Scientist: The target is a RES domain-containing protein from Pseudomonas.

Target sequence: MSKSFVRLDTFLSNDKKHIFSRCQFVFPSTTIGDYNQTTLTNTLIVAFEDLTTRLNKYHLKKCTLKNINTELPLLISHNIRNSCLPIGVESFDGDQAAFFLIEHEEKIALKPWNSNSITLENLSLLKFKHEIIITTEKLKKQKTFLTNHSST

Starting minibinder sequence: MTRDELIYRLHEFKQAALRVAGDPDAVRAVHREFSREMLARRERSGVEVSREEIRAALRQYLRRNGLPSPV

Structure prediction before any mutation:
Amino acid sequence: MSKSFVRLDTFLSNDKKHIFSRCQFVFPSTTIGDYNQTTLTNTLIVAFEDLTTRLNKYHLKKCTLKNINTELPLLISHNIRNSCLPIGVESFDGDQAAFFLIEHEEKIALKPWNSNSITLENLSLLKFKHEIIITTEKLKKQKTFLTNHSST
Amino acid sequence: MTRDELIYRLHEFKQAALRVAGDPDAVRAVHREFSREMLARRERSGVEVSREEIRAALRQYLRRNGLPSPV
Repeated sequence: MSKSFVRLDTFLSNDKKHIFSRCQFVFPSTTIGDYNQTTLTNTLIVAFEDLTTRLNKYHLKKCTLKNINTELPLLISHNIRNSCLPIGVESFDGDQAAFFLIEHEEKIALKPWNSNSITLENLSLLKFKHEIIITTEKLKKQKTFLTNHSST
Repeated sequence: MTRDELIYRLHEFKQAALRVAGDPDAVRAVHREFSREMLARRERSGVEVSREEIRAALRQYLRRNGLPSPV
């Protein structure tokens, strides 16, 4: 049984006027995303939908282990939409991640905003896409549930 | 200013700053305006969020997004 890497919490604001989420991705050797950075749930849903669209067209760039520390920042600085992270949400501000083909294997390269080092994880793009789709559906259900209870 | 208000206002700040991200002077103006408004709101309504928290949060958004940030 494979474990989801997505950590997620969705809740009403204390004044019940807003629906908020916290989100981060937890991998075996590193975490990407700041669980202390709350975002608006609608914005997170839109960001996940945009990510799903980008993942459907995602191009795996070939890279070597020696070059990854240079290639990941260059890929993201060239175009933020090359990122495999949700864009425009507080949860992932400044974090960098992208899929590469390294020695014929798919790997996700991860660089937290406050780290100088990059971590590689064995994860297929297909498995990652699947988890993003599941999370998007979960977020929508959580929003609907909280919307129906915020009017009381 | 409450924690909920901080979260919502920071989101608005980020959207405003990103809309003008190509113009450093415009980013600085958005930062100044939101800082002034949020600190003023804190003075009128509860002090749950400190002045230092507001200032740090605004600067951190700018730094994390590669936008001009005051020291």

Colleague: Every structure, gain and loss discussed here is a computational estimate rather than a measurement.

Scientist: The first round changes the binder's Asp4 to Ala and Tyr61 to Phe. Asp4 rests against target Ser13, Asn14 and Phe20 and hydrogen-bonds to the backbone of Asn14 and Asp15. Tyr61 touches and hydrogen-bonds to target Glu90. How do these swaps alter the interaction?

Colleague: It is predicted to diminish, so the starting design remains the reference, our best so far. The variant cannot be placed reliably on the target. Both swaps remove hydrogen-bonding groups, but their effects can't be separated.

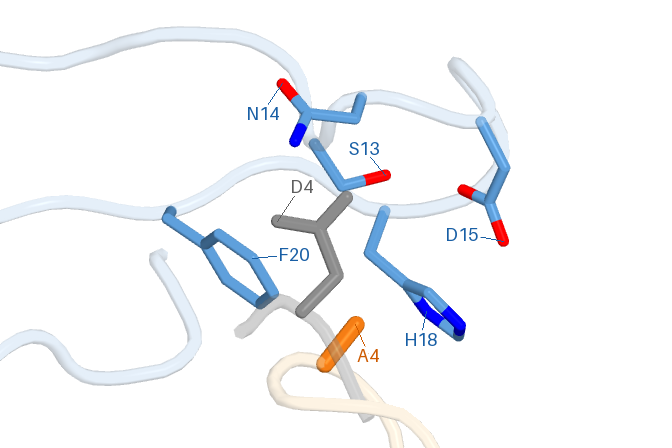
Asp4 to Ala near target Ser13, Asn14, Asp15 and Phe20, with the old side chain gray, the new one orange and target residues blue. Throughout, dashed lines are the polar contacts of just the one model drawn; a bond that most other predictions lack is treated as absent in the text.

Scientist: Binder Lys14, in helix 1, touches target Gly88, hydrogen-bonds to the Val89 backbone and forms a salt bridge with Asp93. Does Lys14 to Arg weaken binding?

Colleague: No, predicted binding is much stronger, and this becomes the reference. Arg14 gives up the backbone bond but keeps the salt bridge and lies along target Gly88, Val89 and Glu90. Binder His11 and Tyr61 gain packing against target Glu90 and Gln37 respectively, though His11 loses a hydrogen bond to target Thr43. Arginine's broad, flat charged group probably covers this acidic loop better.

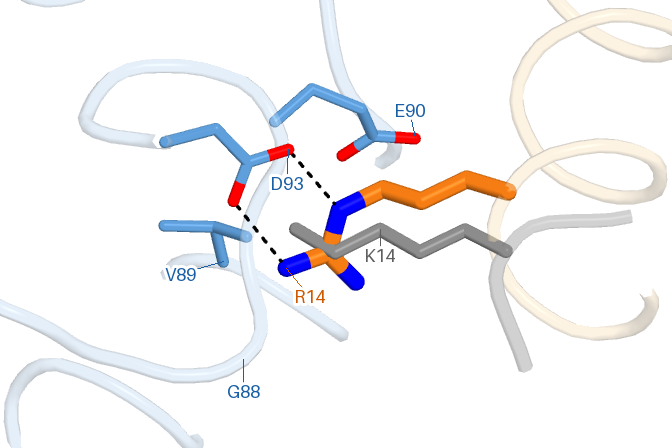
Lys14 to Arg beside target Gly88, Val89, Glu90 and Asp93.

Scientist: Binder Arg63, in helix 3, only grazes target Trp113. How does Arg63 to Glu compare with the reference?

Colleague: It probably underperforms by a wide margin and is dropped. Glu63 makes no lasting contact, and the binder shifts, loosening Asp4's hold on target Asn14 and Asp15 and bringing binder Glu5 near the like-charged Asp15. Reversing a charge near an acidic surface may be responsible, since the faint original contact explains little.

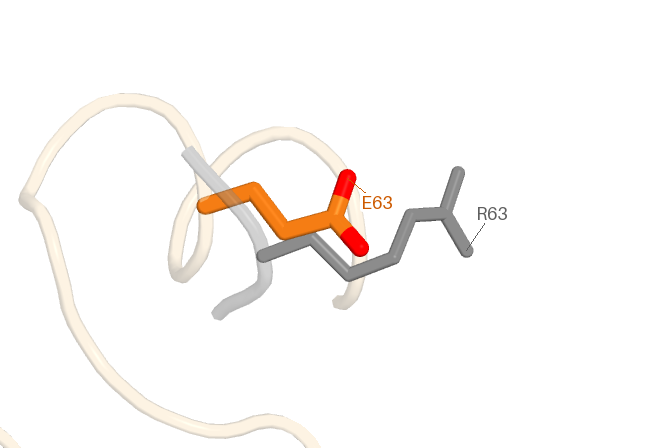
Arg63 to Glu, with the old binder laid onto the new pose.

Scientist: Binder Arg64, also in helix 3, forms salt bridges with target Asp34 and Asp95, leans on Gln37, Asp93 and Trp113, and hydrogen-bonds to the backbone at Asp93 and Gly94. Is Arg64 to His favorable?

Colleague: No, it is predicted to be very unfavorable, and the reference stands. No dependable bound arrangement emerges. Histidine is shorter and mostly uncharged, so it likely cannot pair with those aspartates.

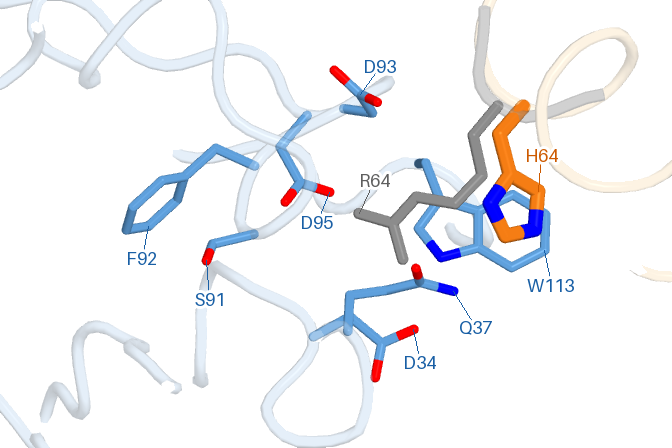
Arg64 to His among target Asp34, Gln37, Asp93, Asp95 and Trp113.

Scientist: The next round combines Arg14 to Ile with Arg64 to Glu. The first arginine pairs with target Asp93, the second with Asp34 and Asp95. Does the binder stick better?

Colleague: No, computed binding is far worse, so neither swap is kept. The binder has no trustworthy position on the target. Removing two positive charges and adding a negative one plausibly suits this acidic patch badly, though each swap's share is unknown.

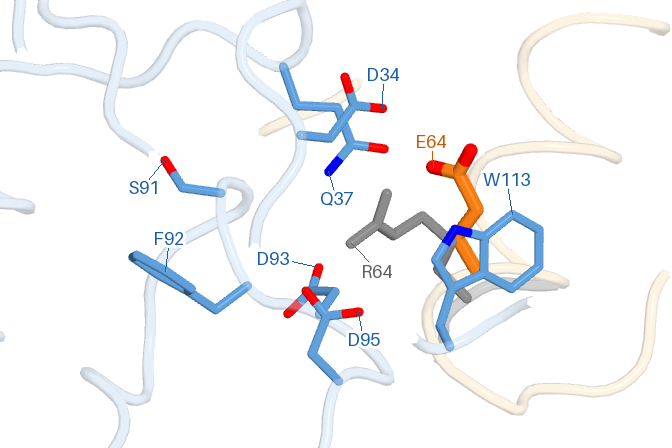
Arg64 to Glu near target Asp34, Asp93, Asp95 and Trp113, with the variant laid onto the earlier design's pose.

Scientist: Binder Tyr8 sits against target His18 and Leu40, while Arg64 reaches the target's aspartates, Gln37 and Trp113. Is binding diminished with Tyr8 to Val plus Arg64 to Lys?

Colleague: No, it is predicted to be enhanced, and both swaps enter the reference. Val8 touches target His18 and Phe20. Lys64 keeps the salt bridge to target Asp34, the packing against Asp93 and Trp113 and the backbone bond with Gly94, but no longer pairs with Asp95. A compact valine may fit well beside Phe20 while lysine preserves the useful charge, though neither can take the credit alone.

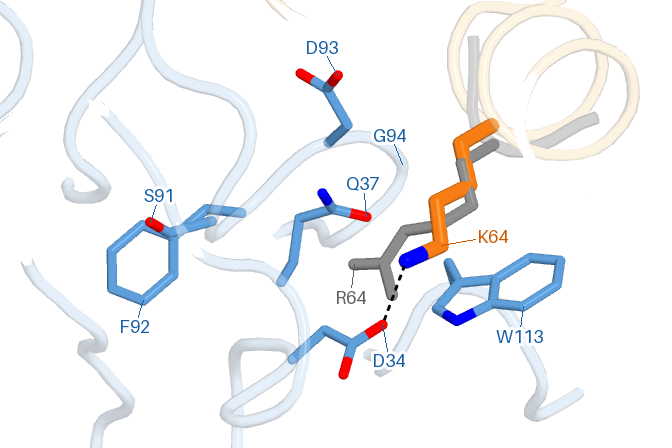
Arg64 to Lys beside target Asp34, Asp93, Gly94 and Trp113.

Scientist: With that lysine paired to target Asp34 and resting on Asp93 and Trp113, what does Lys64 to Glu do to the interaction?

Colleague: The modelled interaction is greatly diminished, so lysine stays. The complex is too uncertain to read contacts from. A carboxylate here would face the target's aspartates, likely turning attraction into repulsion.

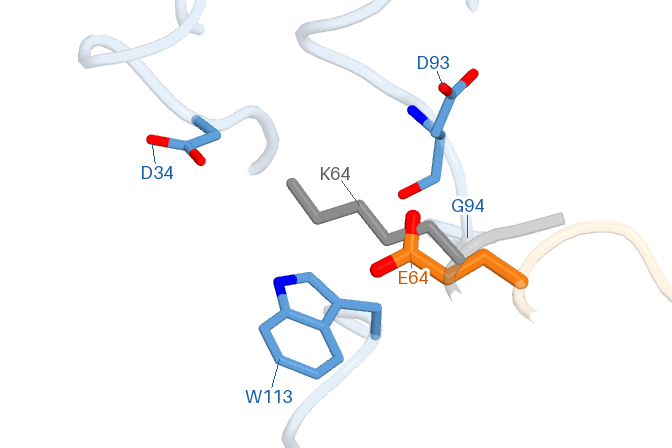
Lys64 to Glu with target Asp34, Asp93, Gly94 and Trp113.

Scientist: Binder Tyr61 now touches target Gln37 and Glu90 and hydrogen-bonds to Gln37, while Lys64 pairs with target Asp34. Does Tyr61 to Phe together with Lys64 to Arg weaken binding?

Colleague: Yes, it is expected to, and the reference is unchanged. Phe61 merely brushes target Asp93, while Arg64 holds the bridge to Asp34 and the contacts with Asp93 and Trp113. Binder His11 also stops packing against target Glu90. The cost could come from a ring left without its polar tip, from the bulkier arginine, or from both.

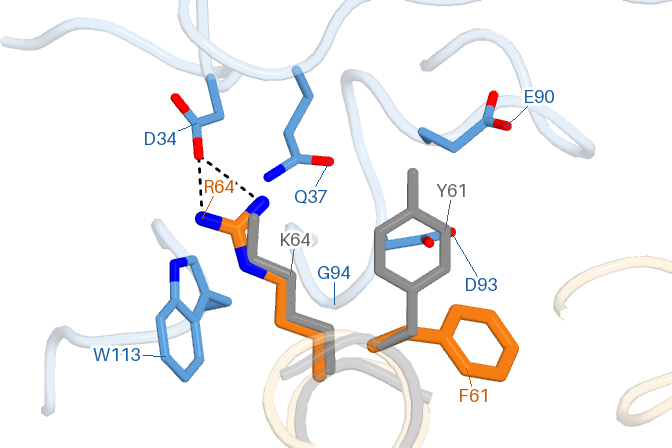
Lys64 to Arg and Tyr61 to Phe near target Asp34, Gln37, Glu90, Asp93 and Trp113.

Scientist: Binder Arg14 lies against target Val89 and Glu90 and bridges to Asp93. Evaluate Arg14 to Tyr against the reference.

Colleague: It probably falls far short, so arginine is retained. Tyr14 still touches those target residues, but a hydrogen bond to Asp93 replaces the salt bridge. The binder moves, and its Tyr61 leaves target Gln37 and Glu90. A neutral ring apparently cannot anchor this loop as a flexible positive side chain does.

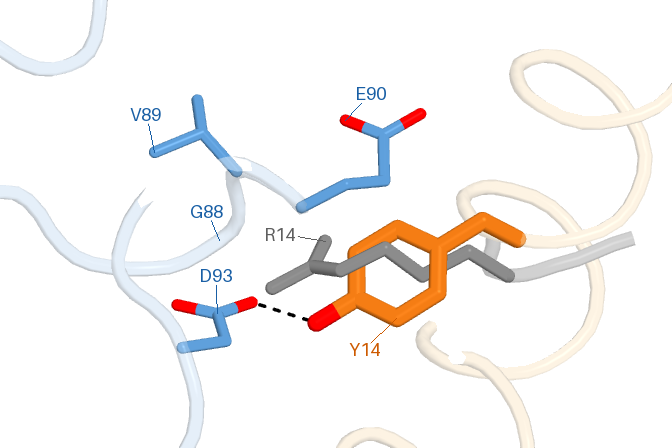
Arg14 to Tyr beside target Gly88, Val89, Glu90 and Asp93.

Scientist: Starting from the same arginine and its bridge to target Asp93, is Arg14 to Ala a favorable change?

Colleague: No, the prediction is unfavorable, and the swap is set aside. Ala14 scarcely reaches target Glu90, and the binder again shifts and loses its Tyr61 contacts. The penalty is smaller than with tyrosine, perhaps because alanine removes the charge without adding a rigid ring to accommodate.

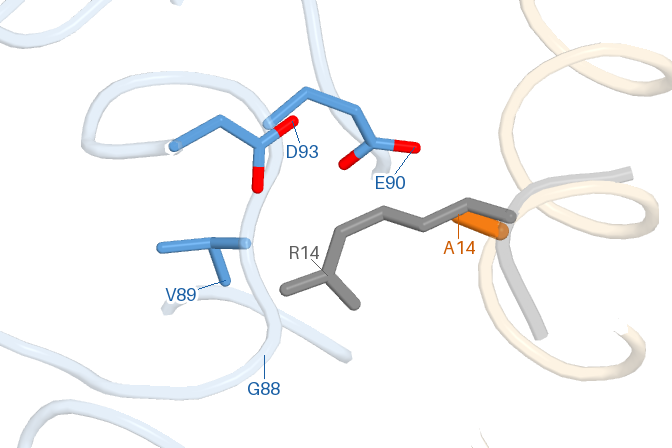
Arg14 to Ala with target Gly88, Val89, Glu90 and Asp93.

Scientist: Binder Asp4 hydrogen-bonds to the backbone of target Asn14 and Asp15, yet sits close to Asp15's negative charge. Does Asp4 to His make the binder stick better?

Colleague: No, it makes predicted binding much worse, and Asp4 stays. No convincing docked position appears. Aspartate's fit to that backbone seems to be worth more than any relief from the neighboring charge.

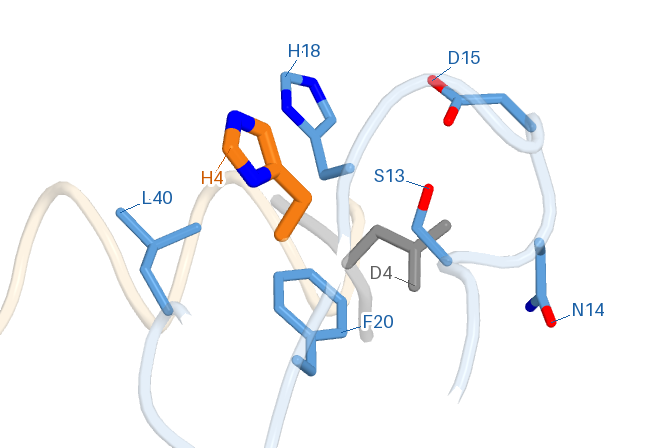
Asp4 to His near target Ser13, Asn14, Asp15, His18 and Phe20.

Scientist: Binder His11, in helix 1, nestles among target Leu40, Thr43 and Glu90, hydrogen-bonding to the threonine and the glutamate. Is binding diminished in the His11 to Asn variant?

Colleague: Yes, computed binding is diminished, so the reference keeps histidine. Asn11 retains target Leu40 and Thr43 but loses Glu90, which pairs with binder Arg14. Binder Tyr61 also lets go of target Gln37. The smaller amide probably cannot span the site as the imidazole ring does.

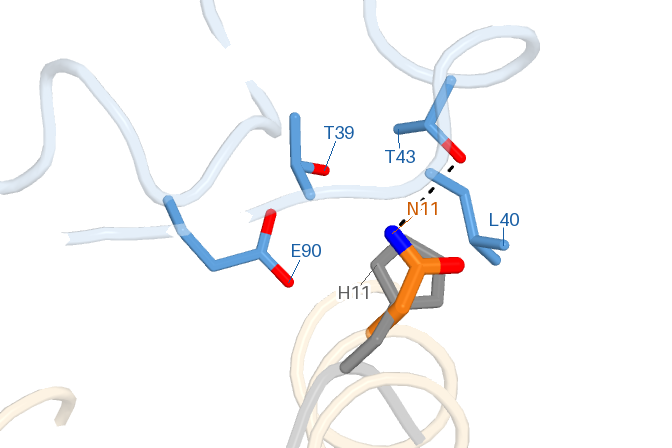
His11 to Asn among target Thr39, Leu40, Thr43 and Glu90.

Scientist: Now take Tyr61 to Thr with Lys64 to Met. The tyrosine contacts target Gln37 and Glu90, and the lysine contacts Asp34, Asp93, Gly94 and Trp113. How does the interaction change?

Colleague: It is predicted to drop sharply, and neither swap carries forward. Thr61 has no consistent partner. Met64 still lies against target Asp93 and Trp113, without the Asp34 salt bridge or the Gly94 backbone bond. The missing charge is a plausible cause, but this round doesn't isolate it.

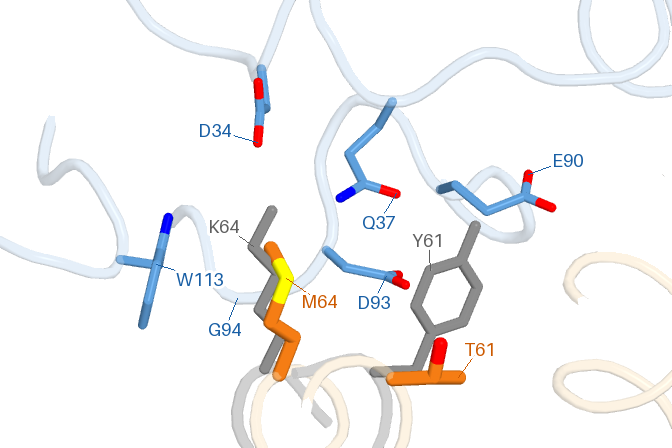
Lys64 to Met and Tyr61 to Thr near target Asp34, Gln37, Glu90, Asp93 and Trp113.

Scientist: Back at binder Arg14, which meets target Val89, Glu90 and Asp93, does Arg14 to Phe weaken binding?

Colleague: Yes, severely in the prediction, so the reference holds. Phe14 finds no stable contact, and the binder repositions, with its Asp4 losing part of its grip on target Asn14 and Asp15. Phenylalanine brings a rigid ring and no charge to the acidic loop, which likely explains the loss.

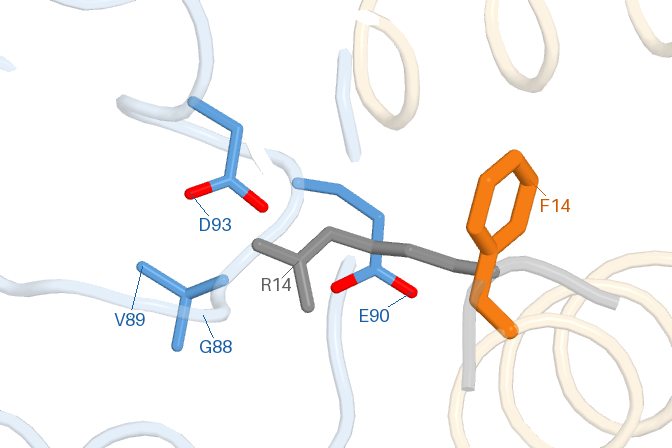
Arg14 to Phe beside target Gly88, Val89, Glu90 and Asp93.

Scientist: Binder Asp4 sits against target Ser13, Asn14 and Phe20, bonded to the backbone of Asn14 and Asp15. How does Asp4 to Glu fare against the reference?

Colleague: It probably underperforms badly, so aspartate remains. Glu4 keeps the packing and the Asn14 backbone bond and adds a bond to Asn14's side chain, but it loses the Asp15 backbone while staying near that residue's negative charge. Since both side chains are acidic, the extra length seems to spoil a precise fit.

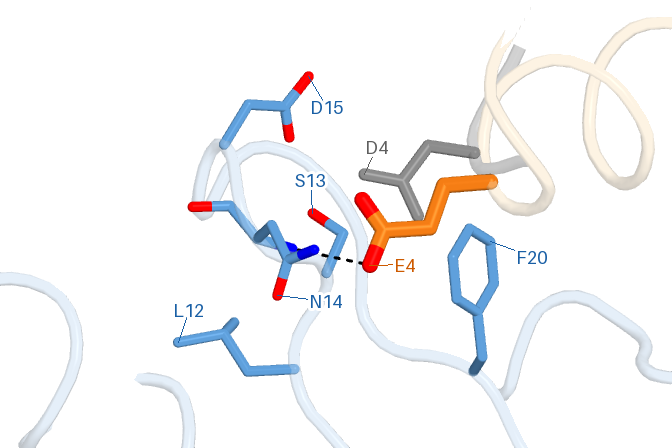
Asp4 to Glu near target Ser13, Asn14, Asp15 and Phe20.

Scientist: Binder Tyr61, in helix 3, hydrogen-bonds to target Gln37 and presses against both Gln37 and Glu90. Is Tyr61 to Ser favorable?

Colleague: Yes, it is predicted to be favorable, and this becomes the new reference. Ser61 has no persistent contact with the target, so the contacts don't explain the gain. A small polar residue might let its neighbors settle more easily. The tyrosine appears dispensable, and because phenylalanine and threonine come only alongside other swaps, their own effects remain unknown.

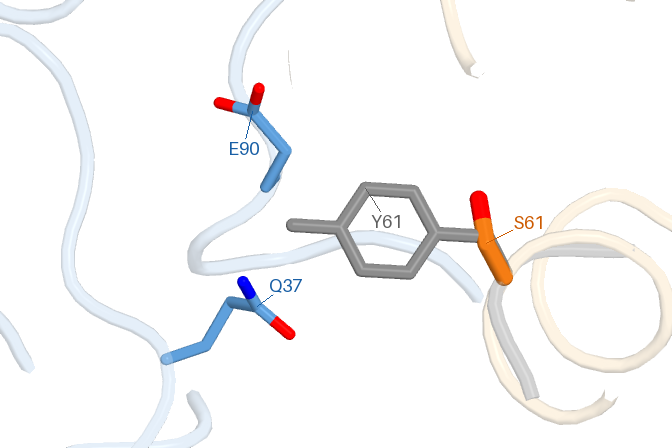
Tyr61 to Ser with target Gln37 and Glu90.

Scientist: Binder Asp4 holds the target loop from Ser13 to Asp15, and binder Gln60 rests on target Trp113. Does Asp4 to Leu with Gln60 to Ser improve the binder's grip?

Colleague: No, binding is expected to be far worse, and both are discarded. The binder's placement becomes unreliable. Leucine's side chain cannot hydrogen-bond to the loop, and serine may be too short to reach the tryptophan, so either could contribute.

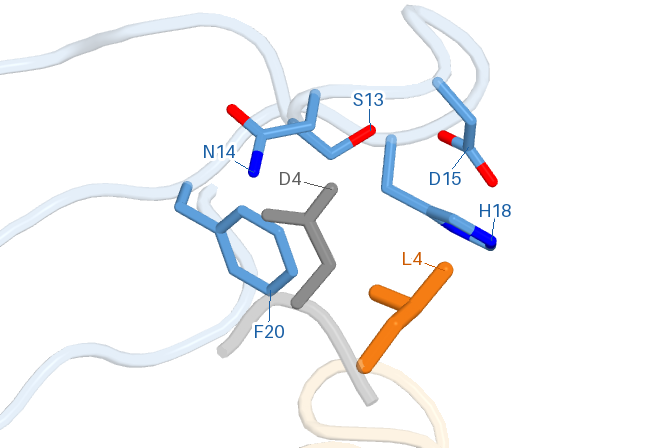
Asp4 to Leu near target Ser13, Asn14, Asp15, His18 and Phe20.

Scientist: Binder His11 touches target Leu40, Thr43 and Glu90 and hydrogen-bonds to Glu90, while binder Arg63 just skims target Trp113. Is binding diminished with His11 to Ser plus Arg63 to Trp?

Colleague: Yes, modelled binding is greatly diminished, and neither swap is kept. Ser11 preserves the Glu90 hydrogen bond but none of the packing. Trp63 hardly meets target Trp113, and binder Gln60 slips off it. The lost histidine packing, the lost positive charge, or both may be responsible.

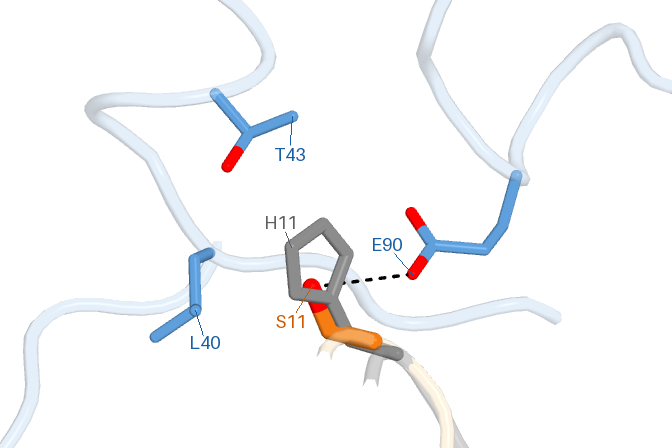
His11 to Ser among target Leu40, Thr43 and Glu90.

Scientist: Binder Lys64 bridges to target Asp34, leans on Asp93 and Trp113, and shares a backbone hydrogen bond with Gly94. How does Lys64 to Ile alter the interaction?

Colleague: It is predicted to weaken greatly, so lysine is retained. Ile64 still touches target Asp93 and Trp113, but the salt bridge and backbone bond disappear. Binder Asp4 also leaves target Phe20, and binder Gln60 leaves Trp113. This single swap suggests that packing without a positive charge is not enough here.

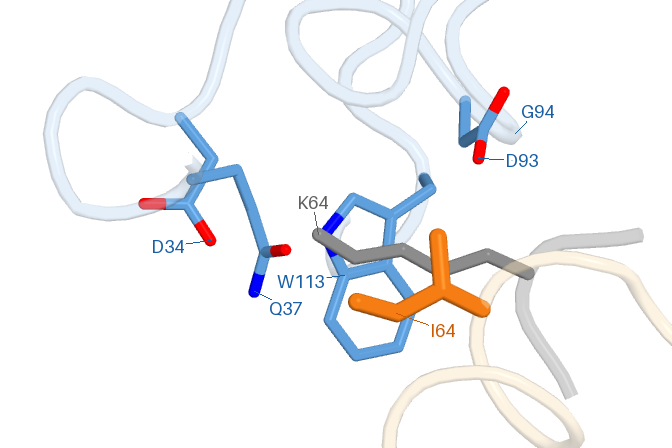
Lys64 to Ile beside target Asp34, Asp93, Gly94 and Trp113.

Scientist: Which design comes out best overall?

Colleague: The one carrying Tyr8 to Val, Lys14 to Arg, Tyr61 to Ser and Arg64 to Lys. It is predicted to bind far better than the start, with a confidently modelled interface.

Final sequence: MTRDELIVRLHEFRQAALRVAGDPDAVRAVHREFSREMLARRERSGVEVSREEIRAALRQSLRKNGLPSPV

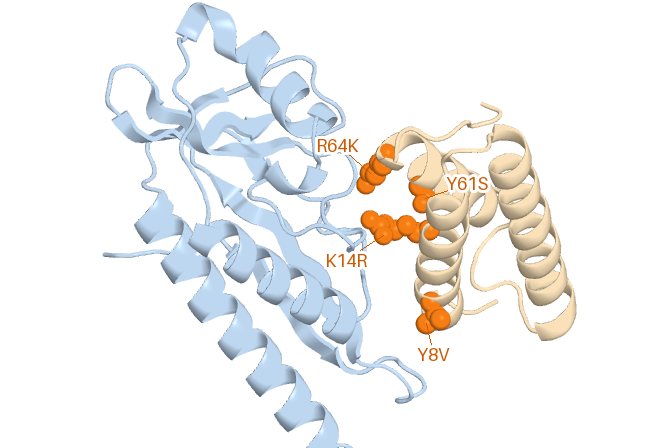
The whole final complex, with the target pale blue, the binder pale orange and the side chains that differ from the start as orange spheres.

Scientist: What does this target want from a binder?

Colleague: The predictions favor two long, positive side chains facing its acidic loops: binder Arg14 paired with target Asp93, and binder Lys64 paired with target Asp34. Arginine clearly beats lysine at position 14, whereas at 64 the two are never compared alone.

Along helix 1, they favor aspartate at position 4 for the backbone of target Asn14 and Asp15, and histidine at 11 to span target Leu40, Thr43 and Glu90. Binder Ile7 and Val8 supply nonpolar packing on target Phe20. In helix 3, binder Gln60 rests on target Trp113 and binder Asn65 hydrogen-bonds to target Asp93, while position 61 does better as a small serine than as tyrosine.

The predictions argue against neutral residues at binder positions 14 and 64, especially aromatic rings at 14, and against glutamate at 63 or 64, a smaller side chain at 11, or replacing Asp4, even with glutamate.